# Fitting a nanobody to a glutathione synthetase domain

How does a binder cover greasy side chains while also satisfying the charges and backbone groups among them? That is the problem posed by this site on a bacterial glutathione synthetase ATP-binding domain-containing protein, where a helical surface lies beside strands.

Target sequence: MIQKYIPEIVEGDKRILLIDGVPMEGAIARIPAEGELRGNLAAGASAVAKSLTTQDKWICDQVGPRLKELGLSLVGLDVIGDYLTEVNVTSPTCFREYKSLCDIDVASDFLDCLETKLT

Starting nanobody (VHH): EVQLVESGGGVVQPGGSLRLSCAASGFTEPLDVMYWYRQAAGIERELIASIFSHGGTRYVDSVKGRFTISRDNSENTMYLQMNSLRAEDTGLYYCAALMLTAERGAEKYWGQGTLVTVSS

Folding the sequences together gives this model.
Amino acid sequence: MIQKYIPEIVEGDKRILLIDGVPMEGAIARIPAEGELRGNLAAGASAVAKSLTTQDKWICDQVGPRLKELGLSLVGLDVIGDYLTEVNVTSPTCFREYKSLCDIDVASDFLDCLETKLT
Amino acid sequence: EVQLVESGGGVVQPGGSLRLSCAASGFTEPLDVMYWYRQAAGIERELIASIFSHGGTRYVDSVKGRFTISRDNSENTMYLQMNSLRAEDTGLYYCAALMLTAERGAEKYWGQGTLVTVSS
């Protein structure tokens, strides 16, 4: 299957995790391995911490309130360049990368979110 | 049944203009983001513009200043105004939409495409 190609992929696609519609204070860029067209950590792509750009924050502001309204408590956005390309709700990844590269404990923050929602 | 249907494609000379439409029907939930993609022969489908339900827009650099995406929520229709067309804009243009629901999370829908040919 031919994969989507966006020229900015050489800078990596970015995963931004949101808890209850609020983005973490960082993104994980997945840089394709030499010779690969897509960032795939299992195929040897590397992960790099990135700060959220103004454009990243704008994207999160466009969808975050809707995610919270719908009760989608943990969501991963995939962003290439300035474009929201995917929304992942069933199996968001990168918890380990957020901890090791950004010093953000997404799992703990998510559990805190769930505890707040339980009476 | 949910459906996205593109129209407005055609043959135009370089420097010309076209207006594409994407009519959305059968959706019971808001379309949170709508997109235009294009695909030249033998090349991967590329995202060129997006518009969020409350009007925020994004464009790839190759179309900025030439293309304008808009949507009319009352008619559930998205548009792409394409000006100053170039030969490299030739391709099949697809409408896509992202719908968020509490039940299924995120769902993406695709139209069938409308052909744009820019040639002299």
């Amino acid at each position: 299957m031919i994969q989507k190609y966006i020229p900015e992929i050489v800078e990596g696609d970015k995963r931004i995790l949101l808890i209850d519609g609020v983005p973490m204070e960082g993104a994980i860029a997945r840089i394709p391995a030499e010779g690969e067209l897509r960032g795939n950590l299992a195929a040897g792509a590397s992960a790099v911490a990135k700060s959220l750009t103004t454009q990243d924050k704008w994207i999160c502001d466009q969808v975050g309130p809707r995610l919270k309204e719908l009760g989608l408590s943990l969501v991963g956005l995939d962003v290439i360049g300035d474009y929201l390309t995917e929304v992942n709700v069933t199996s968001p990844t990168c918890f380990r990368e957020y901890k090791s590269l950004c010093d953000i404990d997404v799992a703990s923050d998510f559990l805190d979110c769930l505890e707040t929602k339980l009476t | 049944e949910v459906q996205l249907v593109e129209s407005g494609g055609g043959v135009v000379q370089p420097g010309g203009s076209l207006r594409l439409s994407c009519a959305a029907s059968g959706f019971t939930e808001p379309l949170d983001v709508m997109y235009w993609y294009r695909q030249a022969a033998g090349i991967e489908r590329e995202l060129i513009a997006s518009i969020f339900s409350h009007g925020g827009t994004r464009y790839v650099d190759s179309v900025k200043g030439r293309f304008t995406i808009s949507r009319d929520n009352s008619e559930n229709t998205m548009y792409l105004q394409m000006n100053s067309l170039r030969a490299e804009d030739t391709g099949l243009y697809y409408c896509a939409a992202l719908m968020l629901t509490a039940e299924r999370g995120a769902e993406k829908y695709w139209g069938q495409g409308t052909l744009v040919t820019v040639s002299s």

Every structure and outcome here comes from computational prediction, and none is measured. Numbering runs sequentially along each chain, without an antibody scheme. All mutations are in the nanobody, and each variant is compared with the baseline, the best design so far.

## Gly105→Leu

Does the Gly105→Leu variant lose affinity? Yes, predicted affinity falls. This CDR3 glycine only grazes target Leu72 and Val89. The variant cannot be placed reliably, so crowding by leucine and strain in the loop are only possible explanations.

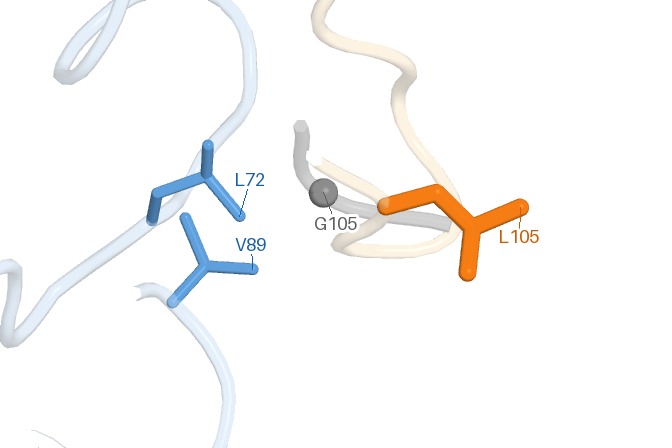
Gly105→Leu near target Leu72 and Val89, with the old residue gray, the new one orange and target residues blue. In every panel, a dashed line is a polar contact in that particular model; the description keeps to bonds found in a majority of the models.

## Leu100→Val

Would dropping Leu100→Val mean missing a better binder? No, modelled binding declines. In CDR3, Leu100 rests against target Leu67 and Val87. The shorter valine may not span this hydrophobic patch, though its placement is uncertain.

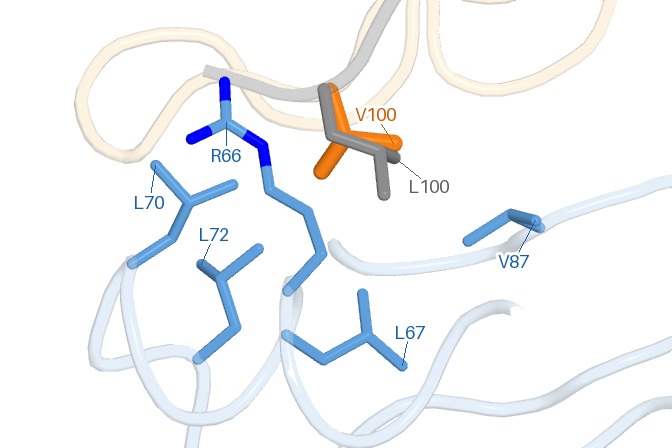
Leu100→Val near target Leu67, Leu70 and Val87.

## Leu98→Val and Gly105→Ala

Can Leu98→Val with Gly105→Ala be regarded as beneficial? No, the pair is predicted to be very detrimental. Binder Leu98 meets target Val87, which valine may struggle to reach, while alanine restricts a flexible position. Without a dependable structure or separate tests, neither takes the blame.

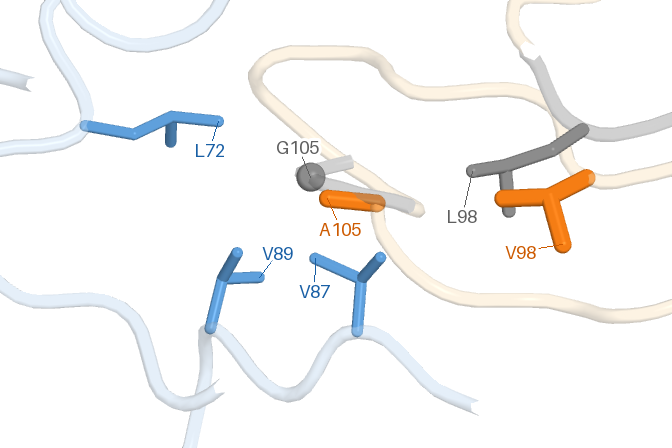
Leu98→Val and Gly105→Ala near target Leu72, Val87 and Val89.

## Asp32→Trp and Gly56→Glu

True or false: with Asp32→Trp and Gly56→Glu, the nanobody binds less tightly. True, far less tightly in the prediction. Tryptophan cannot keep the salt bridge from CDR1 Asp32 to target Arg66, and glutamate adds charge where Gly56 skims target Trp58. Either could matter, and no trustworthy pose emerges.

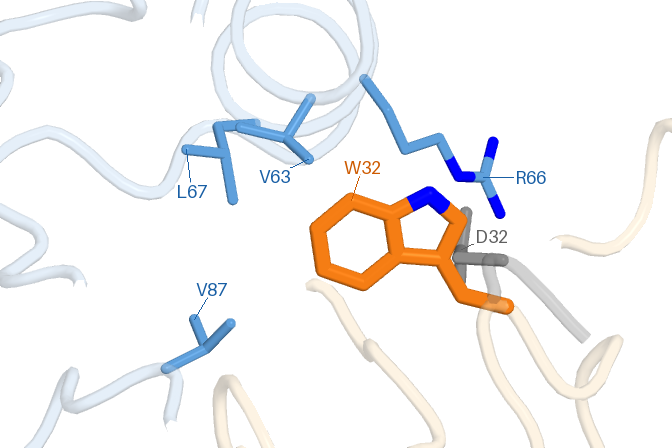
Asp32→Trp near target Val63, Arg66, Leu67 and Val87.

## Thr101→Pro and Ala102→Met

True or false: Thr101→Pro with Ala102→Met would favor binding. False; the pair is expected to disfavor it strongly. Binder Thr101 brushes target Leu70 and Leu72, and binder Ala102 sits against that same Leu70. Proline might distort CDR3 or methionine crowd it, but the new arrangement is unresolved.

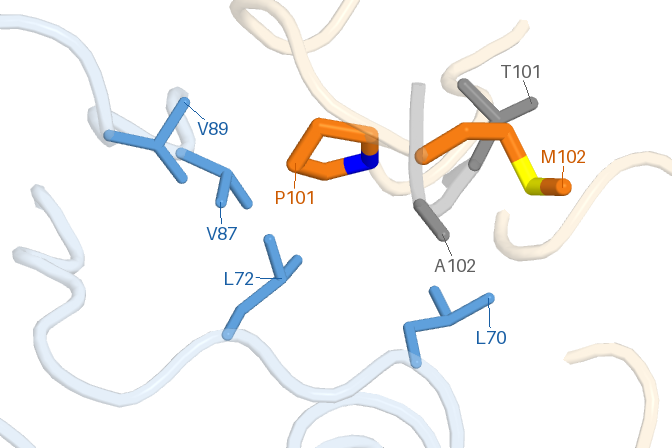
Thr101→Pro and Ala102→Met near target Leu70 and Leu72.

## Tyr35→Pro and Gly56→Asn

Would Tyr35→Pro with Gly56→Asn outperform the baseline? No, it is predicted to underperform badly. Proline cannot supply Tyr35's hydrogen bond to the target Leu84 backbone and may disturb the nanobody's fold. Asparagine adds bulk near target Trp58. The complex is too uncertain to separate these effects.

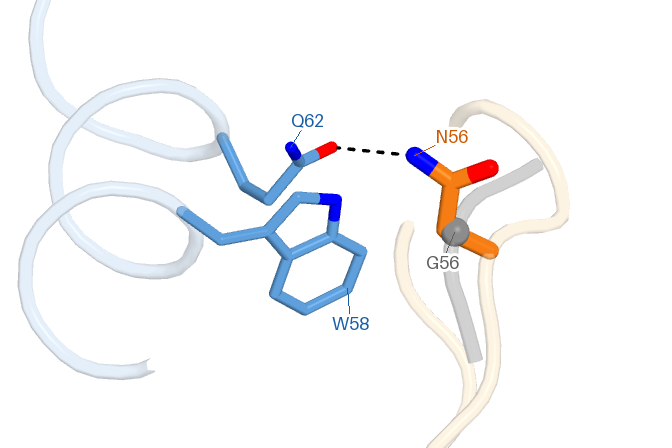
Gly56→Asn near target Trp58 and Gln62.

## Tyr35→Met

Does Tyr35→Met cost affinity? Yes, computed affinity drops. Methionine has neither tyrosine's ring nor a hydroxyl to offer the target Leu84 backbone. With no reliable pose, either loss could be responsible.

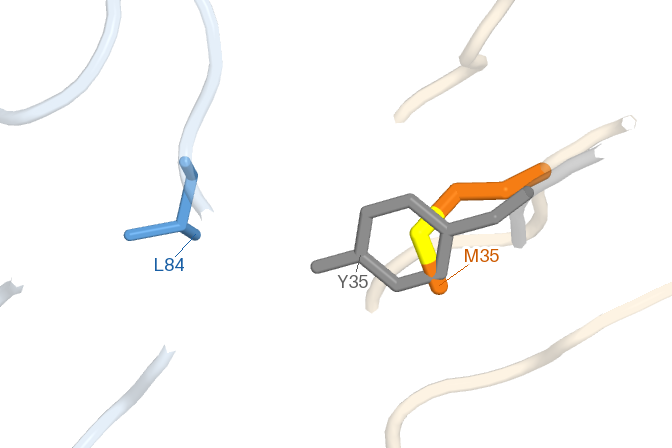
Tyr35→Met near target Leu84.

## Phe52→Ser

Would setting Phe52→Ser aside overlook a better binder? No, predicted binding declines sharply. In CDR2, Phe52 nestles among target Trp58, Gln62, Val63 and Leu84. A small, polar serine probably leaves this largely hydrophobic surface uncovered, although the variant finds no convincing placement.

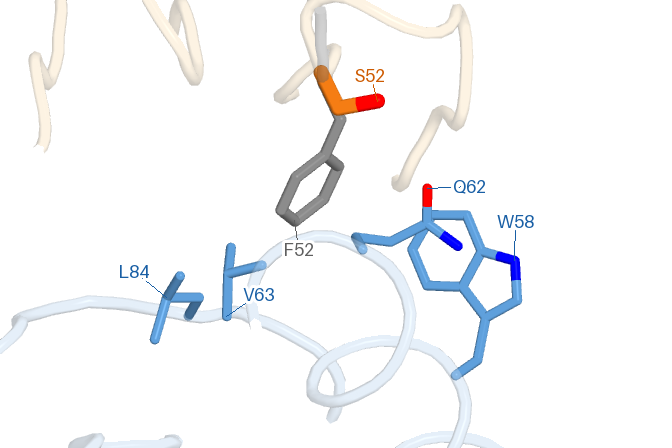
Phe52→Ser, laid onto the earlier design's pose, near target Trp58, Gln62, Val63 and Leu84.

## Val33→Met

Is Val33→Met beneficial for engaging the target? No, it is modelled as detrimental. In CDR1, Val33 lightly touches target Leu84. Methionine's contacts cannot be assigned, but a longer chain may fit poorly here.

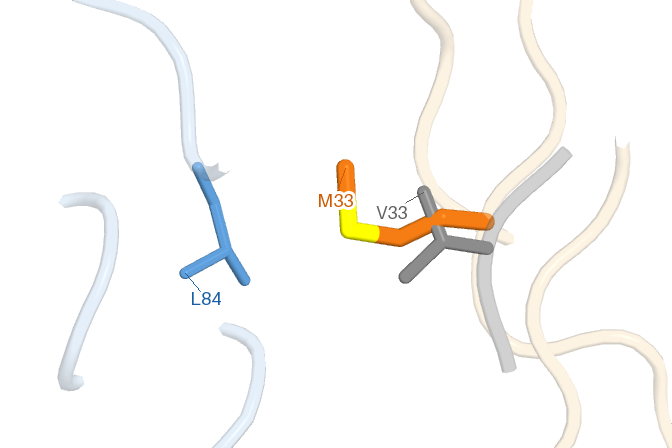
Val33→Met near target Leu84.

## Leu98→Ile and Ala102→Arg

True or false: Leu98→Ile with Ala102→Arg loosens binding. False; predicted binding is tighter, and both mutations enter the baseline. Isoleucine keeps leucine's contact with target Val87. Arginine still lies against target Leu70 and adds hydrogen bonds to the backbone of target Glu69 and Leu70. Carbonyls at a helix end suit arginine, a plausible source of the gain, but neither mutation is tested alone.

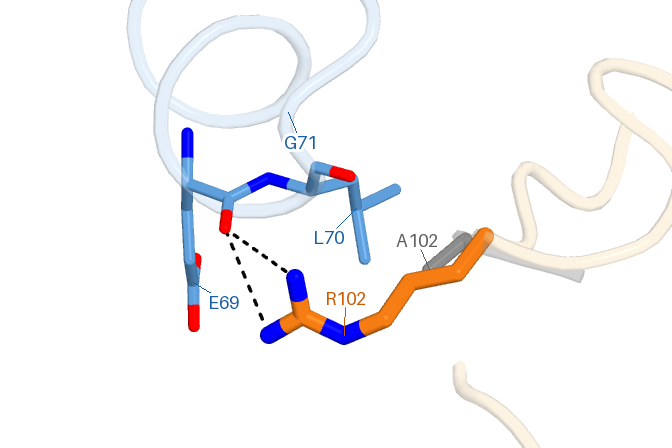
Ala102→Arg near target Glu69, Leu70 and Gly71.

## Thr101→Ser

True or false: Thr101→Ser would favor binding. True, according to the prediction, and serine is carried forward. Both residues only brush target Leu70 and Leu72, so the contacts do not explain why removing a methyl group helps.

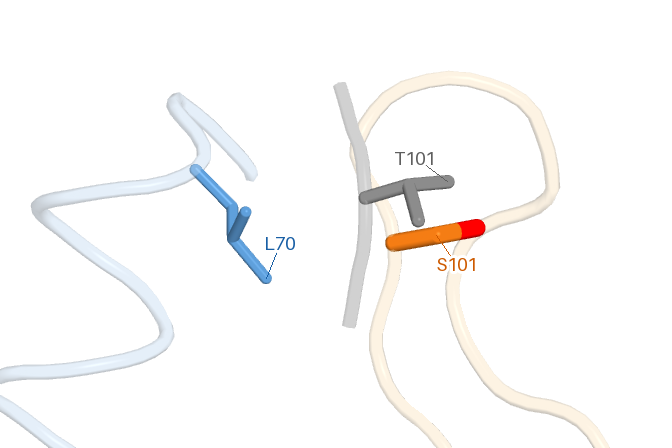
Thr101→Ser near target Leu70.

## His54→Thr

Would His54→Thr outperform the baseline? Yes, it is predicted to, and it becomes the new baseline. At this CDR2 position, both residues lie against target Gln62 and hydrogen-bond to it. The smaller threonine may do so more comfortably, but the contacts show no difference.

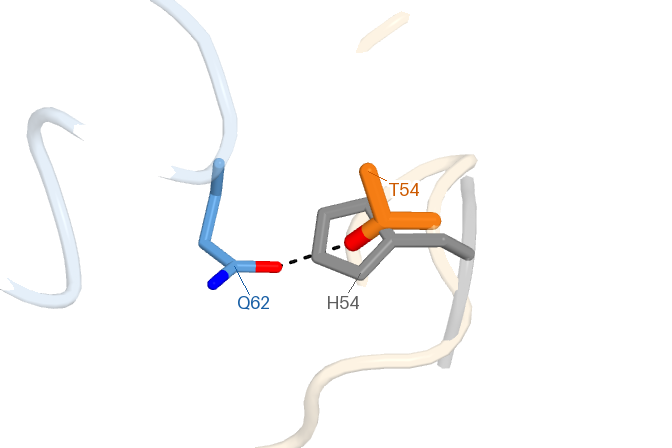
His54→Thr near target Gln62.

## Thr54→Glu

Does the Thr54→Glu variant lose affinity? Yes, modelled affinity is lower. The hydrogen bond and packing with target Gln62 disappear, and the long, charged glutamate finds no lasting partner. A backbone hydrogen bond gained between binder Val60 and target Tyr83 apparently cannot compensate.

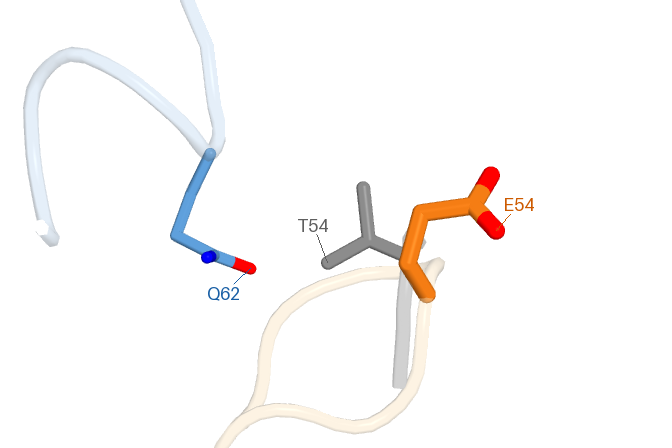
Thr54→Glu near target Gln62.

## Val33→Asp and Tyr35→Met

Would discarding Val33→Asp with Tyr35→Met sacrifice a better binder? No, computed binding falls steeply. Aspartate grazes target Val63 and Leu84 as valine does, but brings charge to greasy neighbors. Methionine loses the hydrogen bond to the target Leu84 backbone, and binder Thr54 loses its packing against target Gln62. Tyr35→Met alone harms an earlier baseline, so aspartate's share is unclear.

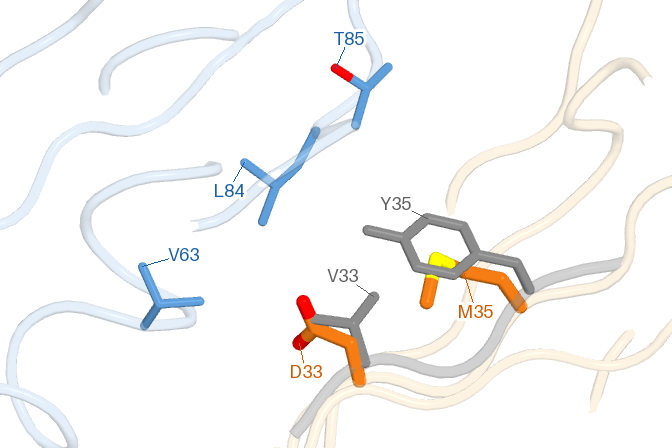
Val33→Asp and Tyr35→Met near target Val63, Leu84 and Thr85.

## Val33→Phe

Can Val33→Phe be counted as beneficial? No, it is predicted to be highly detrimental. Where valine makes only glancing contact, the ring presses against target Val63, Leu84 and Val87. However, binder Thr54 and Leu100 lose their packing against target Gln62 and Leu67, respectively. The ring seems to gain its contacts by displacing others.

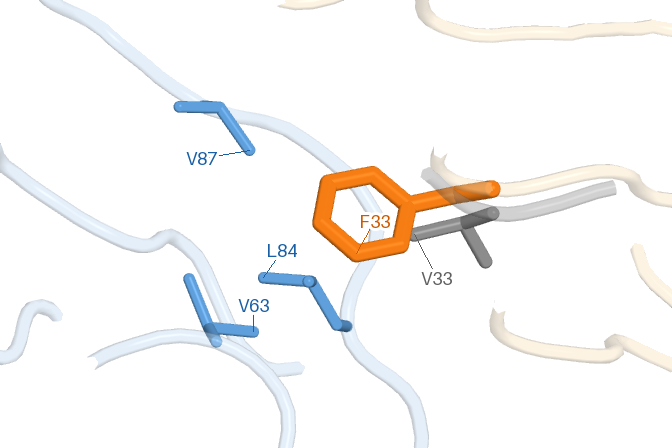
Val33→Phe near target Val63, Leu84 and Val87.

## Pro30→Thr

True or false: the Pro30→Thr variant binds less tightly. False; predicted binding is roughly equal, and proline stays. In CDR1, Pro30 leans on target Arg66, which threonine only skims. That packing appears to contribute little.

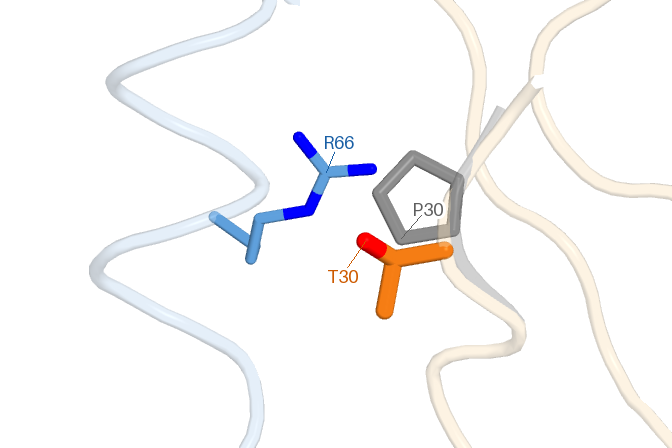
Pro30→Thr near target Arg66.

## Arg58→Lys and Leu100→His

Would Arg58→Lys with Leu100→His favor binding? No, the pair is expected to disfavor it greatly. In CDR2, Arg58 hydrogen-bonds to target Gln55 and lies against target Trp58 and Tyr83. Lysine keeps the charge but lacks the flat end group that suits aromatic rings. Histidine brings polarity where Leu100 meets target Leu67. Either could hurt, and the bound arrangement is uncertain.

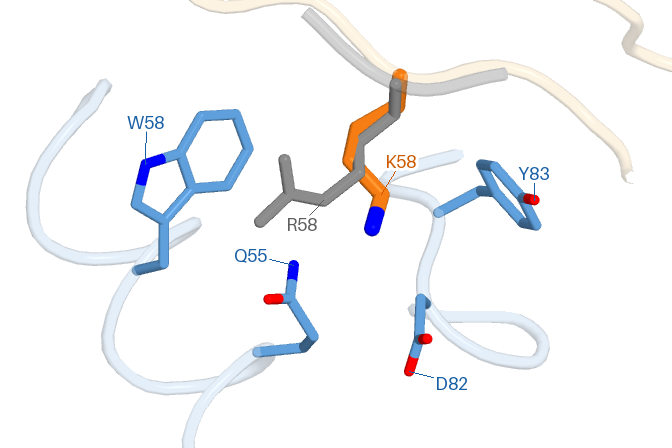
Arg58→Lys near target Gln55, Trp58, Asp82 and Tyr83.

## Phe52→Met

True or false: Phe52→Met would outperform the baseline. False, it is predicted to underperform. Methionine retains contact with target Trp58, Gln62 and Leu84 but misses Val63. Although binder Val60 gains a backbone hydrogen bond to target Tyr83, the flexible chain probably fills this space less well than a ring.

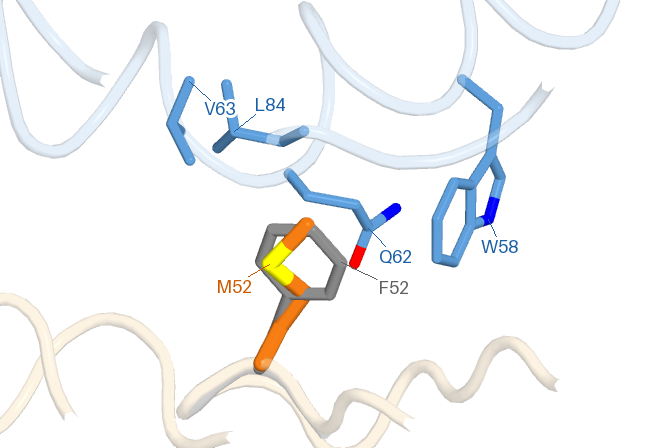
Phe52→Met near target Trp58, Gln62, Val63 and Leu84.

## Tyr35→Phe and Thr54→Leu

Does Tyr35→Phe with Thr54→Leu cost affinity? No, predicted affinity is about the same, and the baseline stands. Phenylalanine loses tyrosine's hydrogen bond and just brushes target Leu84 and Thr85. Leucine rests against target Gln62 without hydrogen bonding. Both bonds may be dispensable, or a new salt bridge from binder Lys108 to target Glu86 may offset their loss.

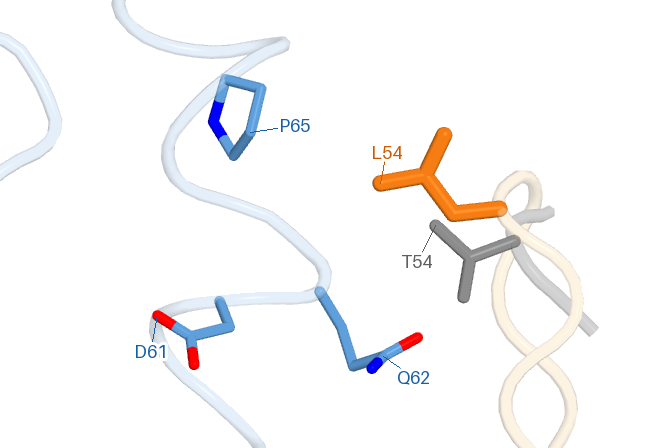
Thr54→Leu near target Asp61, Gln62 and Pro65.

## Which design comes out best?

The best design carries Leu98→Ile, Ala102→Arg, Thr101→Ser and His54→Thr. Its predicted binding is far better than the starting nanobody's, with moderate confidence in the modelled interface.

Final sequence: EVQLVESGGGVVQPGGSLRLSCAASGFTEPLDVMYWYRQAAGIERELIASIFSTGGTRYVDSVKGRFTISRDNSENTMYLQMNSLRAEDTGLYYCAAIMLSRERGAEKYWGQGTLVTVSS

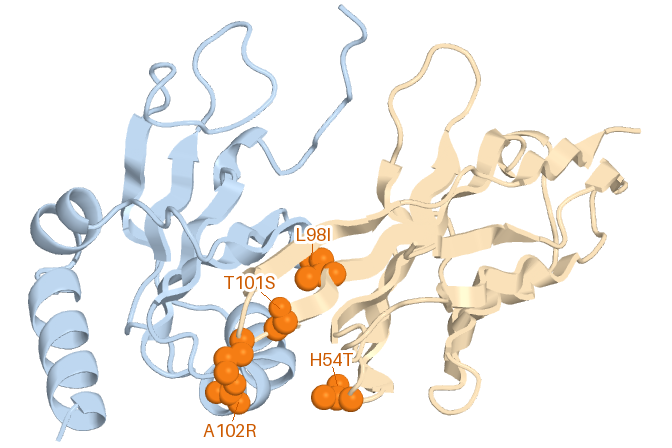
The final complex, with the target pale blue, the binder pale orange and side chains that differ from the start as orange spheres.

## What does this target want from a binder?

The predictions favor a closely fitted hydrophobic center. That means an aromatic binder Phe52 against target Trp58, Val63 and Leu84, binder Leu100 reaching target Leu67, and binder Ile98 on target Val87. An aromatic ring also seems preferred at binder position 35, perhaps more than the hydroxyl.

Around that center, the favored design pairs binder Glu29 and Asp32 with target Arg66, lays binder Arg58 against target Trp58 and Tyr83, and offers binder Arg102 to the backbone of target Glu69 and Leu70, though none of these is tested alone. Threonine suits binder position 54, beside target Gln62, and serine suits position 101.

In the binder, the predictions argue against enlarging Val33 or Gly105, shortening Leu100, removing the rings at 35 or 52, and placing glutamate at 54. A larger side chain can add contacts of its own and still leave the modelled interface worse overall.